The target is an Rrf2 family transcriptional regulator from Buttiauxella.

Target sequence: MKISSKHDAATAILLALTDKPQTLTAISRVTCLSISYLEQLASDLRKAKLIVPHRGPGGGYTLSRPLSEITVADIFSAMDTGSQRKSSGLFAEIRRRVALVVLSDFSAGDKCNAEAQPCTK

Starting minibinder sequence: DEDEDDEEWDRAEDKAEERWEKIKSSNASKKETYRALRYLLKKLFAILDRANKKRGGHLSFLAELLRKIMKEILKEAVKKR

Modelled complex:
């Protein structure tokens, strides 16, 4: 299982989204990620069908399904464009447990950074 | 630029699997098992912290999740001793 900062960034994007469209500017303000980086991640997340683009006034991105139905394993699949490394034992067990973790599990613990230190602008 | 962190992670993952199998096949006590697993997971965690620091250090969802999962696996492995 390959772990990188883009997986954390993708998680932050999904946690910032709601059932109402959010612009990349709004997401950038909450996550403190650049618009350019968000565009790259949003493309991958859209291809993985985790987010849905909306055009026009009030446009942006929404979640394709509730945070309670998106797992951390979905994020790894979306960010890694191929098969995971074959592993047995410890990391196979970690992968198995990661597939049981839904993003709604993070919502209670993540508010501190987003609300306590919003990006200026 | 993350290629160096990815290679370090891959090496750490391989060593962790090797040590995990060694611990599972040993007659280590509960205390010995706890110490070995905790050191192993701490090293992996240090790699994640360094990678996150390079990117500004404000995103830690995976580190917190892995810590939680690793603690659960550790408790189960110790309990089986």
């Amino acid at each position: 299982m390959k772990i990188s900062s883009k997986h954390d960034a993708a998680t932050a994007i999904l946690l910032a989204l709601t059932d109402k469209p959010q612009t990349l500017t709004a997401i950038s303000r909450v996550t403190c990620l650049s618009i350019s980086y968000l565009e790259q991640l949003a493309s991958d997340l859209r291809k993985a069908k985790l987010i849905v683009p909306h055009r026009g006034p009030g446009g942006g991105y929404t979640l394709s399904r509730p945070l309670s139905e998106i797992t951390v394993a979905d994020i790894f699949s979306a960010m890694d464009t191929g098969s995971q490394r074959k592993s047995s034992g410890l990391f196979a067990e970690i992968r198995r447990r990661v597939a049981l973790v839904v993003l709604s599990d993070f919502s209670a613990g993540d508010k501190c950074n987003a609300e306590a230190q919003p990006c200026t602008k | 630029d993350e290629d160096e962190d990815d290679e370090e992670w891959d090496r750490a993952e391989d060593k962790a699997e090797e040590r995990w199998e060694k611990i599972k096949s040993s007659n280590a006590s509960k205390k010995e098992t706890y110490r070995a697993l905790r050191y192993l997971l701490k090293k992996l965690f240090a790699i994640l912290d360094r990678a996150n620091k390079k990117r500004g250090g404000h995103l830690s969802f995976l580190a917190e999740l892995l810590r939680k999962i690793m603690k659960e696996i550790l408790k189960e492995a110790v309990k089986k001793r």

Every gain, loss or lack of effect described here is a computational estimate, and the structures too are computed rather than measured.

The first step, H58P, is expected to leave affinity about the same. His58, in the binder loop between helices 2 and 3, only grazes target Asn113, and proline finds no lasting partner. Little seems at stake, and the starting design remains the current lead.

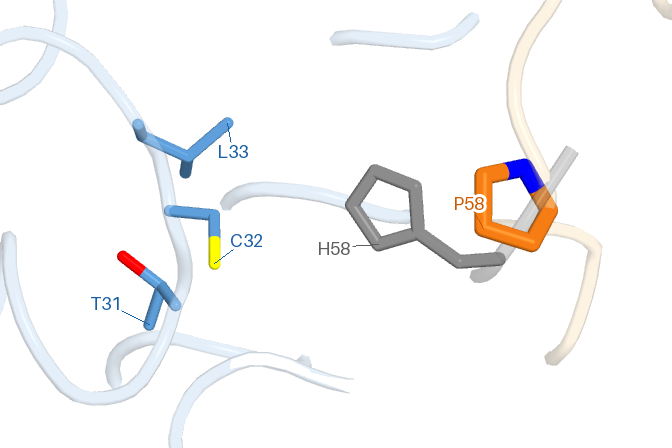
H58P near target Thr31, Cys32 and Leu33, with the old side chain gray, the new one orange and target residues blue. Here and below, any dashes link polar atoms that lie close in one sampled model; the text follows the consensus of the predictions, so the two can differ.

A51M likewise makes no appreciable difference to predicted affinity and is not kept. Ala51 in binder helix 2 has no stable contact with the target, and the longer methionine merely brushes target Ile3.

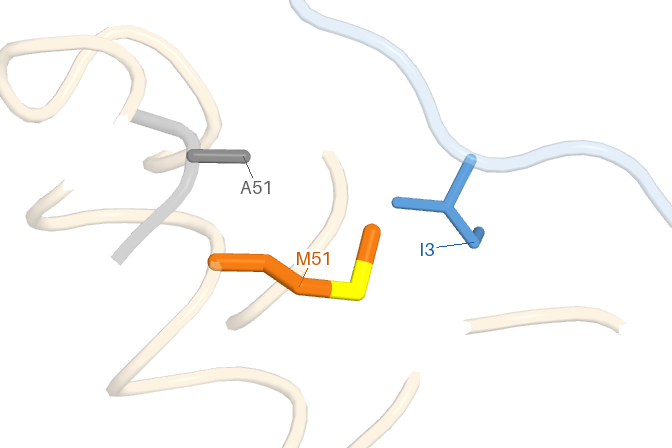
A51M beside target Ile3.

L41F+F61P is expected to enhance affinity and becomes the current lead. In helix 2, phenylalanine reaches target Leu90 and Ile94, a hydrophobic patch that Leu41 does not engage. At the start of helix 3, proline retains Phe61's contacts with target Thr11, Ala12 and Leu15 and exchanges Asp110 for Phe106. Lacking an amide hydrogen, it gives up the backbone hydrogen bond to target Asp8, but proline often suits a helix's first turn. Either change could supply the gain.

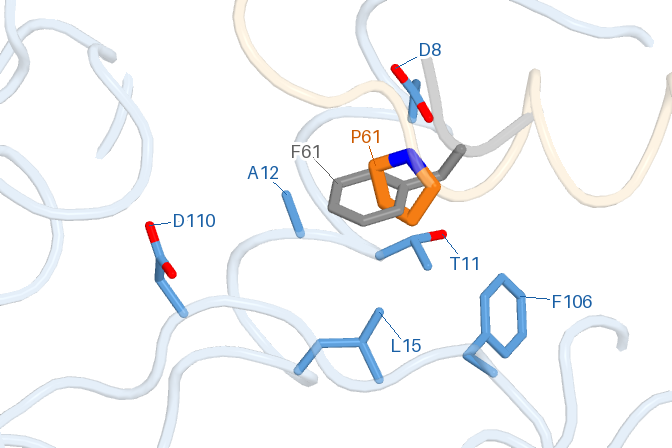
F61P among target Asp8, Thr11, Ala12, Leu15, Phe106 and Asp110.

Affinity is expected to fall with E17D, which is dropped. Glu17 in binder helix 1 lies against target Gly89, Leu90 and Phe91 and hydrogen-bonds to the backbone of Leu90 and Phe91. Aspartate preserves those bonds but rests only against Phe91, suggesting that glutamate's extra methylene provides useful packing.

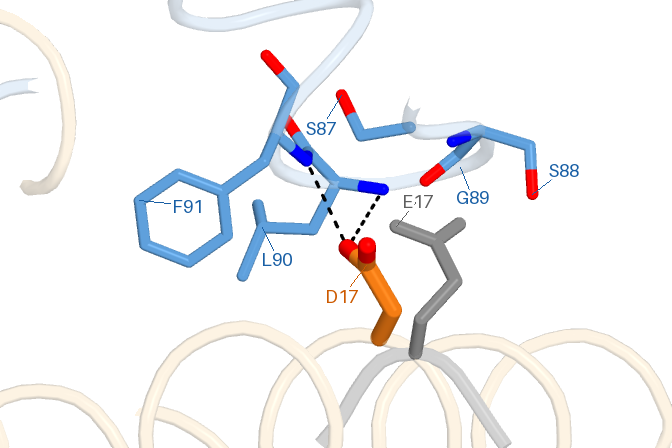
E17D beside the target segment from Ser87 to Phe91.

The next step, S60G+I69T, is expected to reduce affinity and is set aside. In the loop, glycine replaces serine's hydrogen bond to target Asp8 with one from the backbone. In helix 3, threonine meets the same target residues as isoleucine, Ile94, Arg97 and Val98, but brings a hydroxyl to a largely nonpolar surface. Both the polarity and a looser loop may contribute.

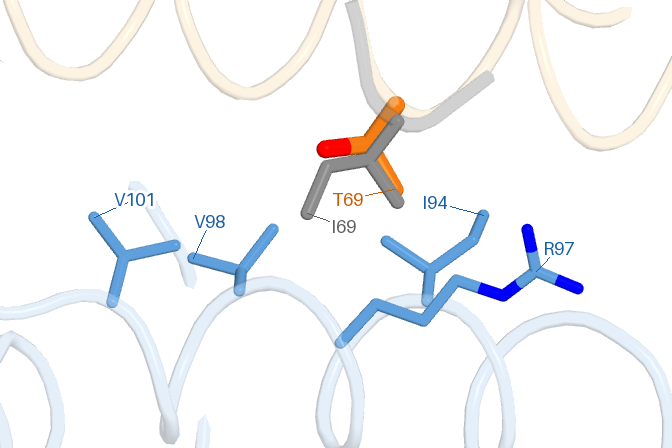
I69T against target Ile94, Arg97, Val98 and Val101.

R55S+L62I lowers predicted affinity, so the current lead stands. Serine in helix 2 loses Arg55's salt bridge to target Asp8. Leu62 in binder helix 3 nestles among target Ile3, His7, Asp8, Val72 and Phe76, whereas isoleucine retains only Ile3 and His7 and loses the backbone hydrogen bond to Asp8. The two effects cannot be separated.

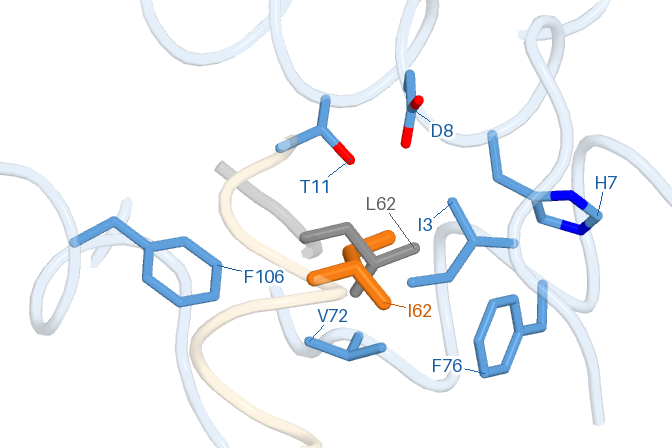
L62I with target Ile3, His7, Asp8, Val72 and Phe76.

With I69R, reduced affinity is expected, and isoleucine stays. Arginine leaves the target patch of Ile94, Arg97 and Val98 to touch Val101 and pair with Asp105. The binder shifts, and its Glu17 loses the hydrogen bond to target Leu90. The new salt bridge apparently cannot repay the lost hydrophobic fit.

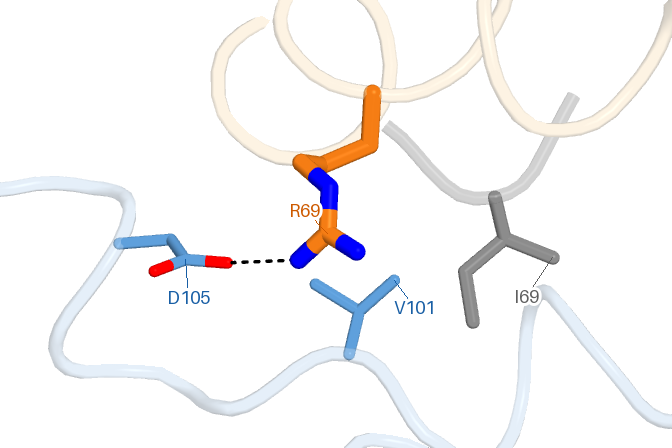
I69R near target Val101 and Asp105, with the old binder laid onto the new pose.

D14E+E17I is expected to reduce affinity sharply and is discarded. In helix 1, Glu14 fails to keep Asp14's salt bridge to target Arg85. Isoleucine at 17 touches target Ser88 and Phe91, but its side chain cannot hydrogen-bond to the backbone of Leu90 and Phe91. Losing these polar anchors together probably explains the size of the drop.

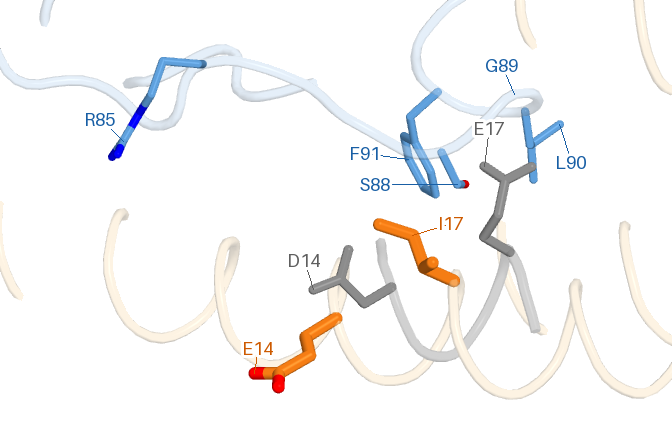
D14E+E17I with target Arg85 and Ser88 through Phe91.

A loss of affinity is also predicted for H58K+L62N, and neither change is kept. Lysine trades histidine's contact with target Cys32 for a hydrogen bond to the Val30 backbone. Asparagine bonds to target His7, Asp8 and Thr11 but abandons the nonpolar Ile3, Val72 and Phe76. That may be a poor exchange, although the lysine could share the blame.

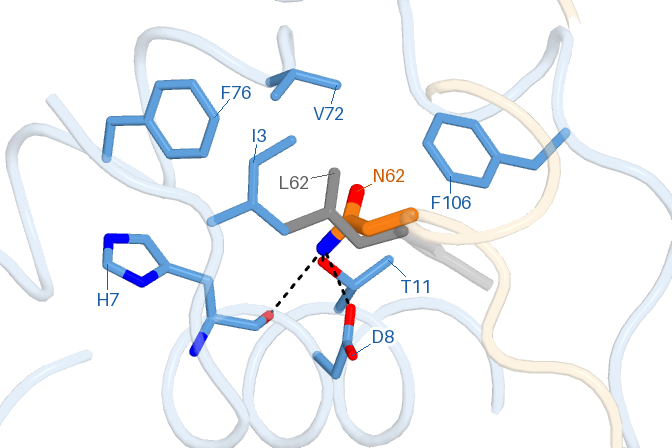
L62N among target Ile3, His7, Asp8, Thr11, Val72 and Phe76.

E72P is expected to reduce affinity and goes no further. Binder Glu72 only skims target Arg97, and proline has no steady partner. Unlike position 61, this site lies well inside helix 3, where proline probably distorts the backbone; nearby binder Met70 does lose contact with target Ile94.

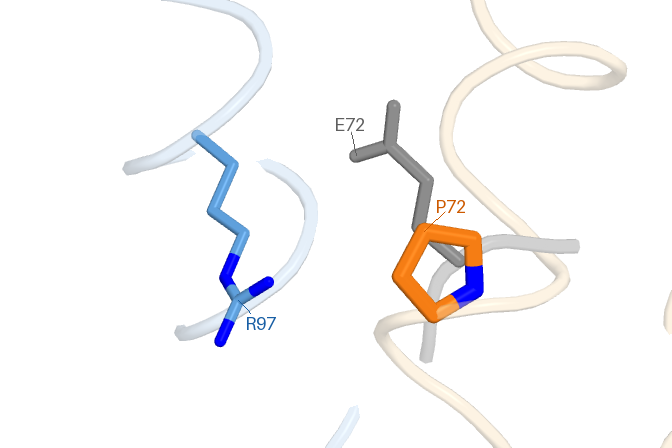
E72P beside target Arg97.

G57L is expected to enhance affinity and is carried forward. Where the loop glycine offers no side chain, leucine settles against target Asp8, Ala9 and Leu33. Binder Leu48 and Asn52 also engage target Ser5. The added packing seems to outweigh the loss of the salt bridge between binder Arg55 and target Asp8.

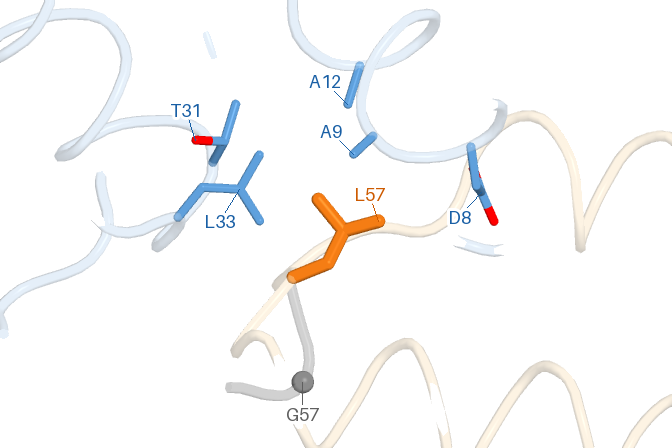
G57L near target Asp8, Ala9 and Leu33, with the old binder superposed on the new pose.

S60G, now alone, brings a large fall in predicted affinity, so serine is retained. Binder Ser60 makes only glancing contact with target Asp8, and glycine actually adds a backbone hydrogen bond there. Elsewhere, binder Phe41 parts from target Ile94, and binder Leu48 from target Ser5. Extra loop flexibility is a plausible cause, but the local contacts do not explain the result.

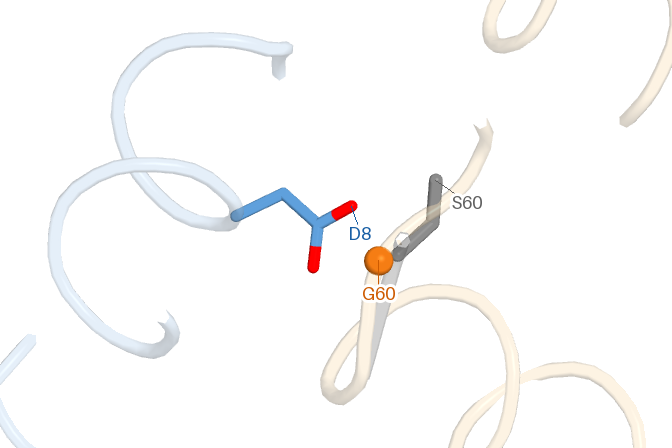
S60G next to target Asp8.

Repeated on the current lead, A51M is expected to reduce affinity greatly and is rejected. Alanine and methionine both just reach target Ser5, yet binder Leu48 loses its hold on that residue, as binder Phe41 does on target Ile94. Bulk that was harmless earlier may no longer fit now that helix 2 engages the target differently.

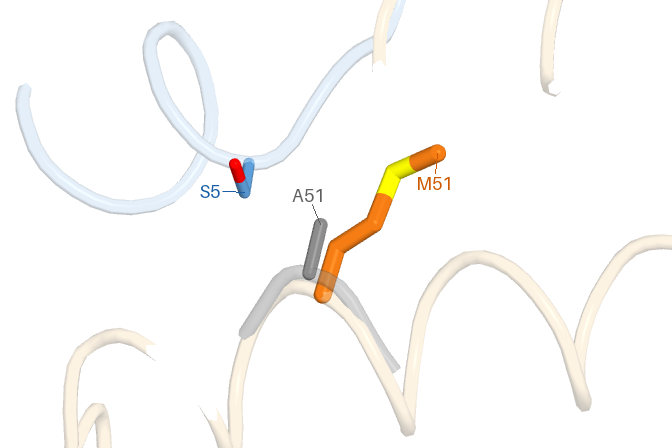
A51M next to target Ser5.

Predicted affinity holds about level with L62V, and leucine stays. Valine keeps the backbone hydrogen bond and packing with target Asp8, and touches Thr11 in place of His7 and Phe76. A smaller nonpolar residue appears adequate when the link to Asp8 survives.

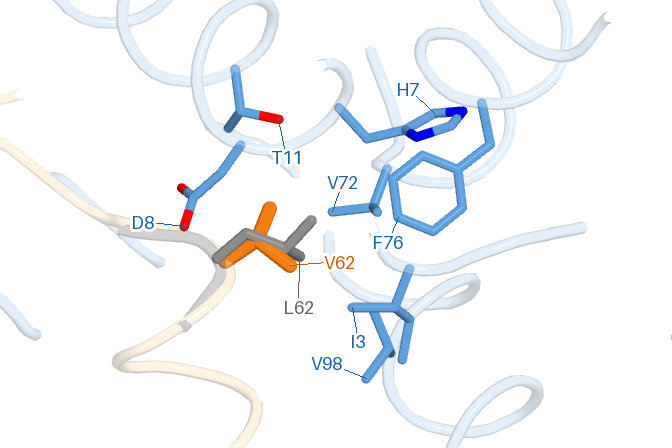
L62V with target His7, Asp8, Thr11 and Phe76.

L44Q is expected to enhance affinity and joins the current lead. Glutamine in helix 2 lies against target Phe91 just as leucine does, while binder Leu62 gains contact with target Val72 and binder Trp9 loses target Ile3. A polar tip may suit a partly exposed site, but the contacts offer no clear explanation.

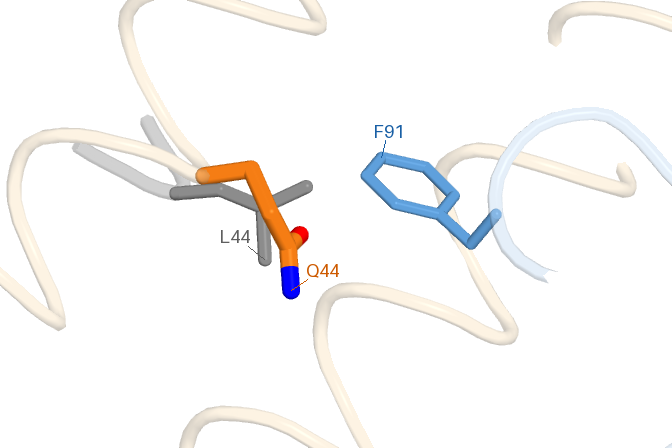
L44Q against target Phe91.

The change L59K is expected to reduce affinity and is not adopted. The loop leucine lightly touches target Ala12, Val30 and Thr31, whereas lysine makes no lasting contact. Salt bridges from binder Asp10 to target Arg85 and binder Glu72 to target Arg97 also disappear, so the cost may be partly indirect.

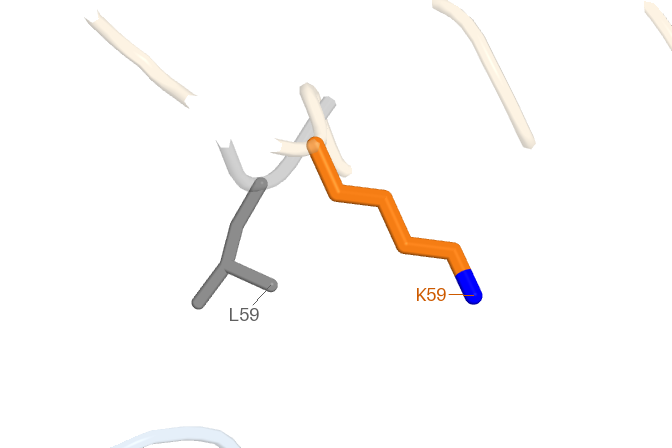
L59K, with the old binder laid onto the new pose and no target residue close enough to draw.

For S60Y, a steep reduction in affinity is expected, and the current lead is unchanged. Tyrosine, like serine, hardly meets target Asp8, but the backbone hydrogen bond between binder His58 and target Thr31 is lost. With both glycine and tyrosine disfavored, serine may serve mainly to shape the loop.

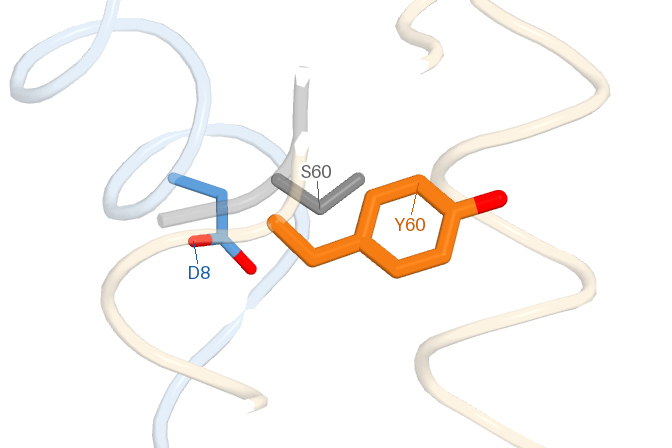
S60Y beside target Asp8.

D10W is predicted to reduce affinity and is left behind. Asp10 in binder helix 1 forms salt bridges with target Lys2 and Arg85. Tryptophan spreads over both and reaches target Met1, but the added surface seems a poor substitute for complementary charge.

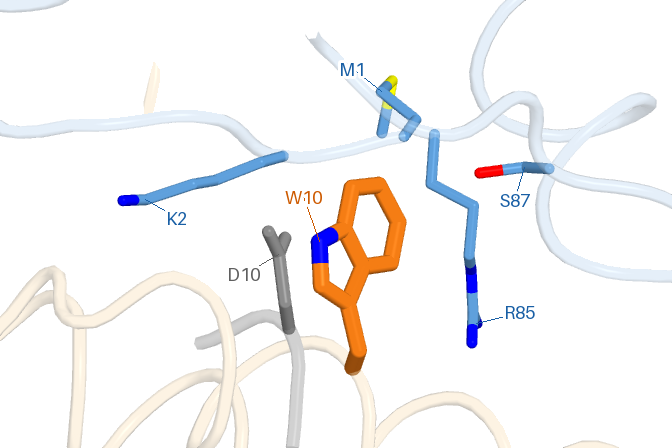
D10W among target Met1, Lys2, Arg85 and Ser87.

H58P+I73V is expected to reduce affinity severely and is not kept. Proline still touches target Cys32 but loses Cys119 and the backbone hydrogen bond with Thr31. In helix 3, valine preserves isoleucine's contacts with target Ile94 and Arg97 and adds Leu90. The Thr31 bond, absent when H58P was neutral, may now make proline costly, though a contribution from valine cannot be excluded.

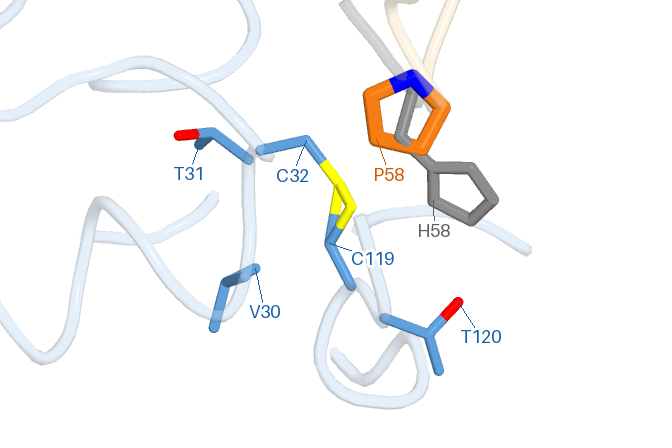
H58P near target Val30, Thr31, Cys32, Cys119 and Thr120.

The best design overall carries L41F+L44Q+G57L+F61P and is expected to have much higher affinity than the starting binder.

Final sequence: DEDEDDEEWDRAEDKAEERWEKIKSSNASKKETYRALRYLFKKQFAILDRANKKRGLHLSPLAELLRKIMKEILKEAVKKR

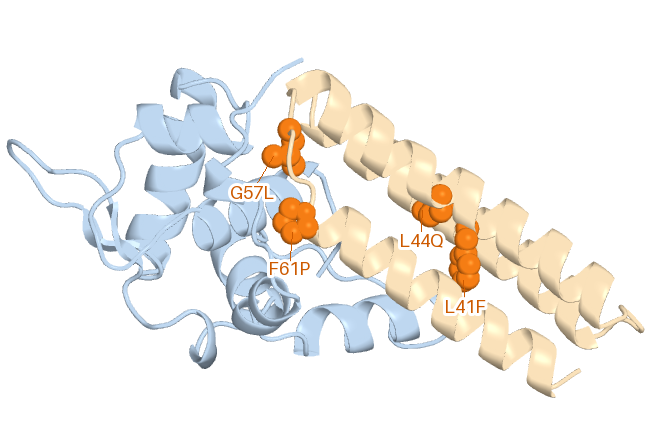
The final complex, with the target pale blue, the binder pale orange and side chains that differ from the start as orange spheres.

The predictions favor a binder that covers two largely hydrophobic regions of this target. Around target Leu90, Phe91, Ile94 and Val98, they favor nonpolar Ile69, glutamine at 44 and aromatic Phe41. Along target Asp8 to Leu15 and at Leu33, they favor leucine at 57, leucine or valine at 62, and Pro61, whose benefit is seen only together with Phe41. Polar anchors complete the fit: glutamate at binder position 17 for the backbone of target Leu90 and Phe91, aspartates at 10 and 14 for the basic patch of target Lys2 and Arg85, and a loop that keeps Leu59, Ser60 and its backbone bond to target Thr31.

They disfavor removing those acidic anchors, placing positive charge at binder position 59 or 69, putting proline in the middle of helix 3, using glycine or tyrosine at 60, and adding methionine at 51 once the surrounding interface has been remodelled. Polar residues at 62 and 69 also look unpromising, although the evidence for asparagine and threonine there comes only from paired changes.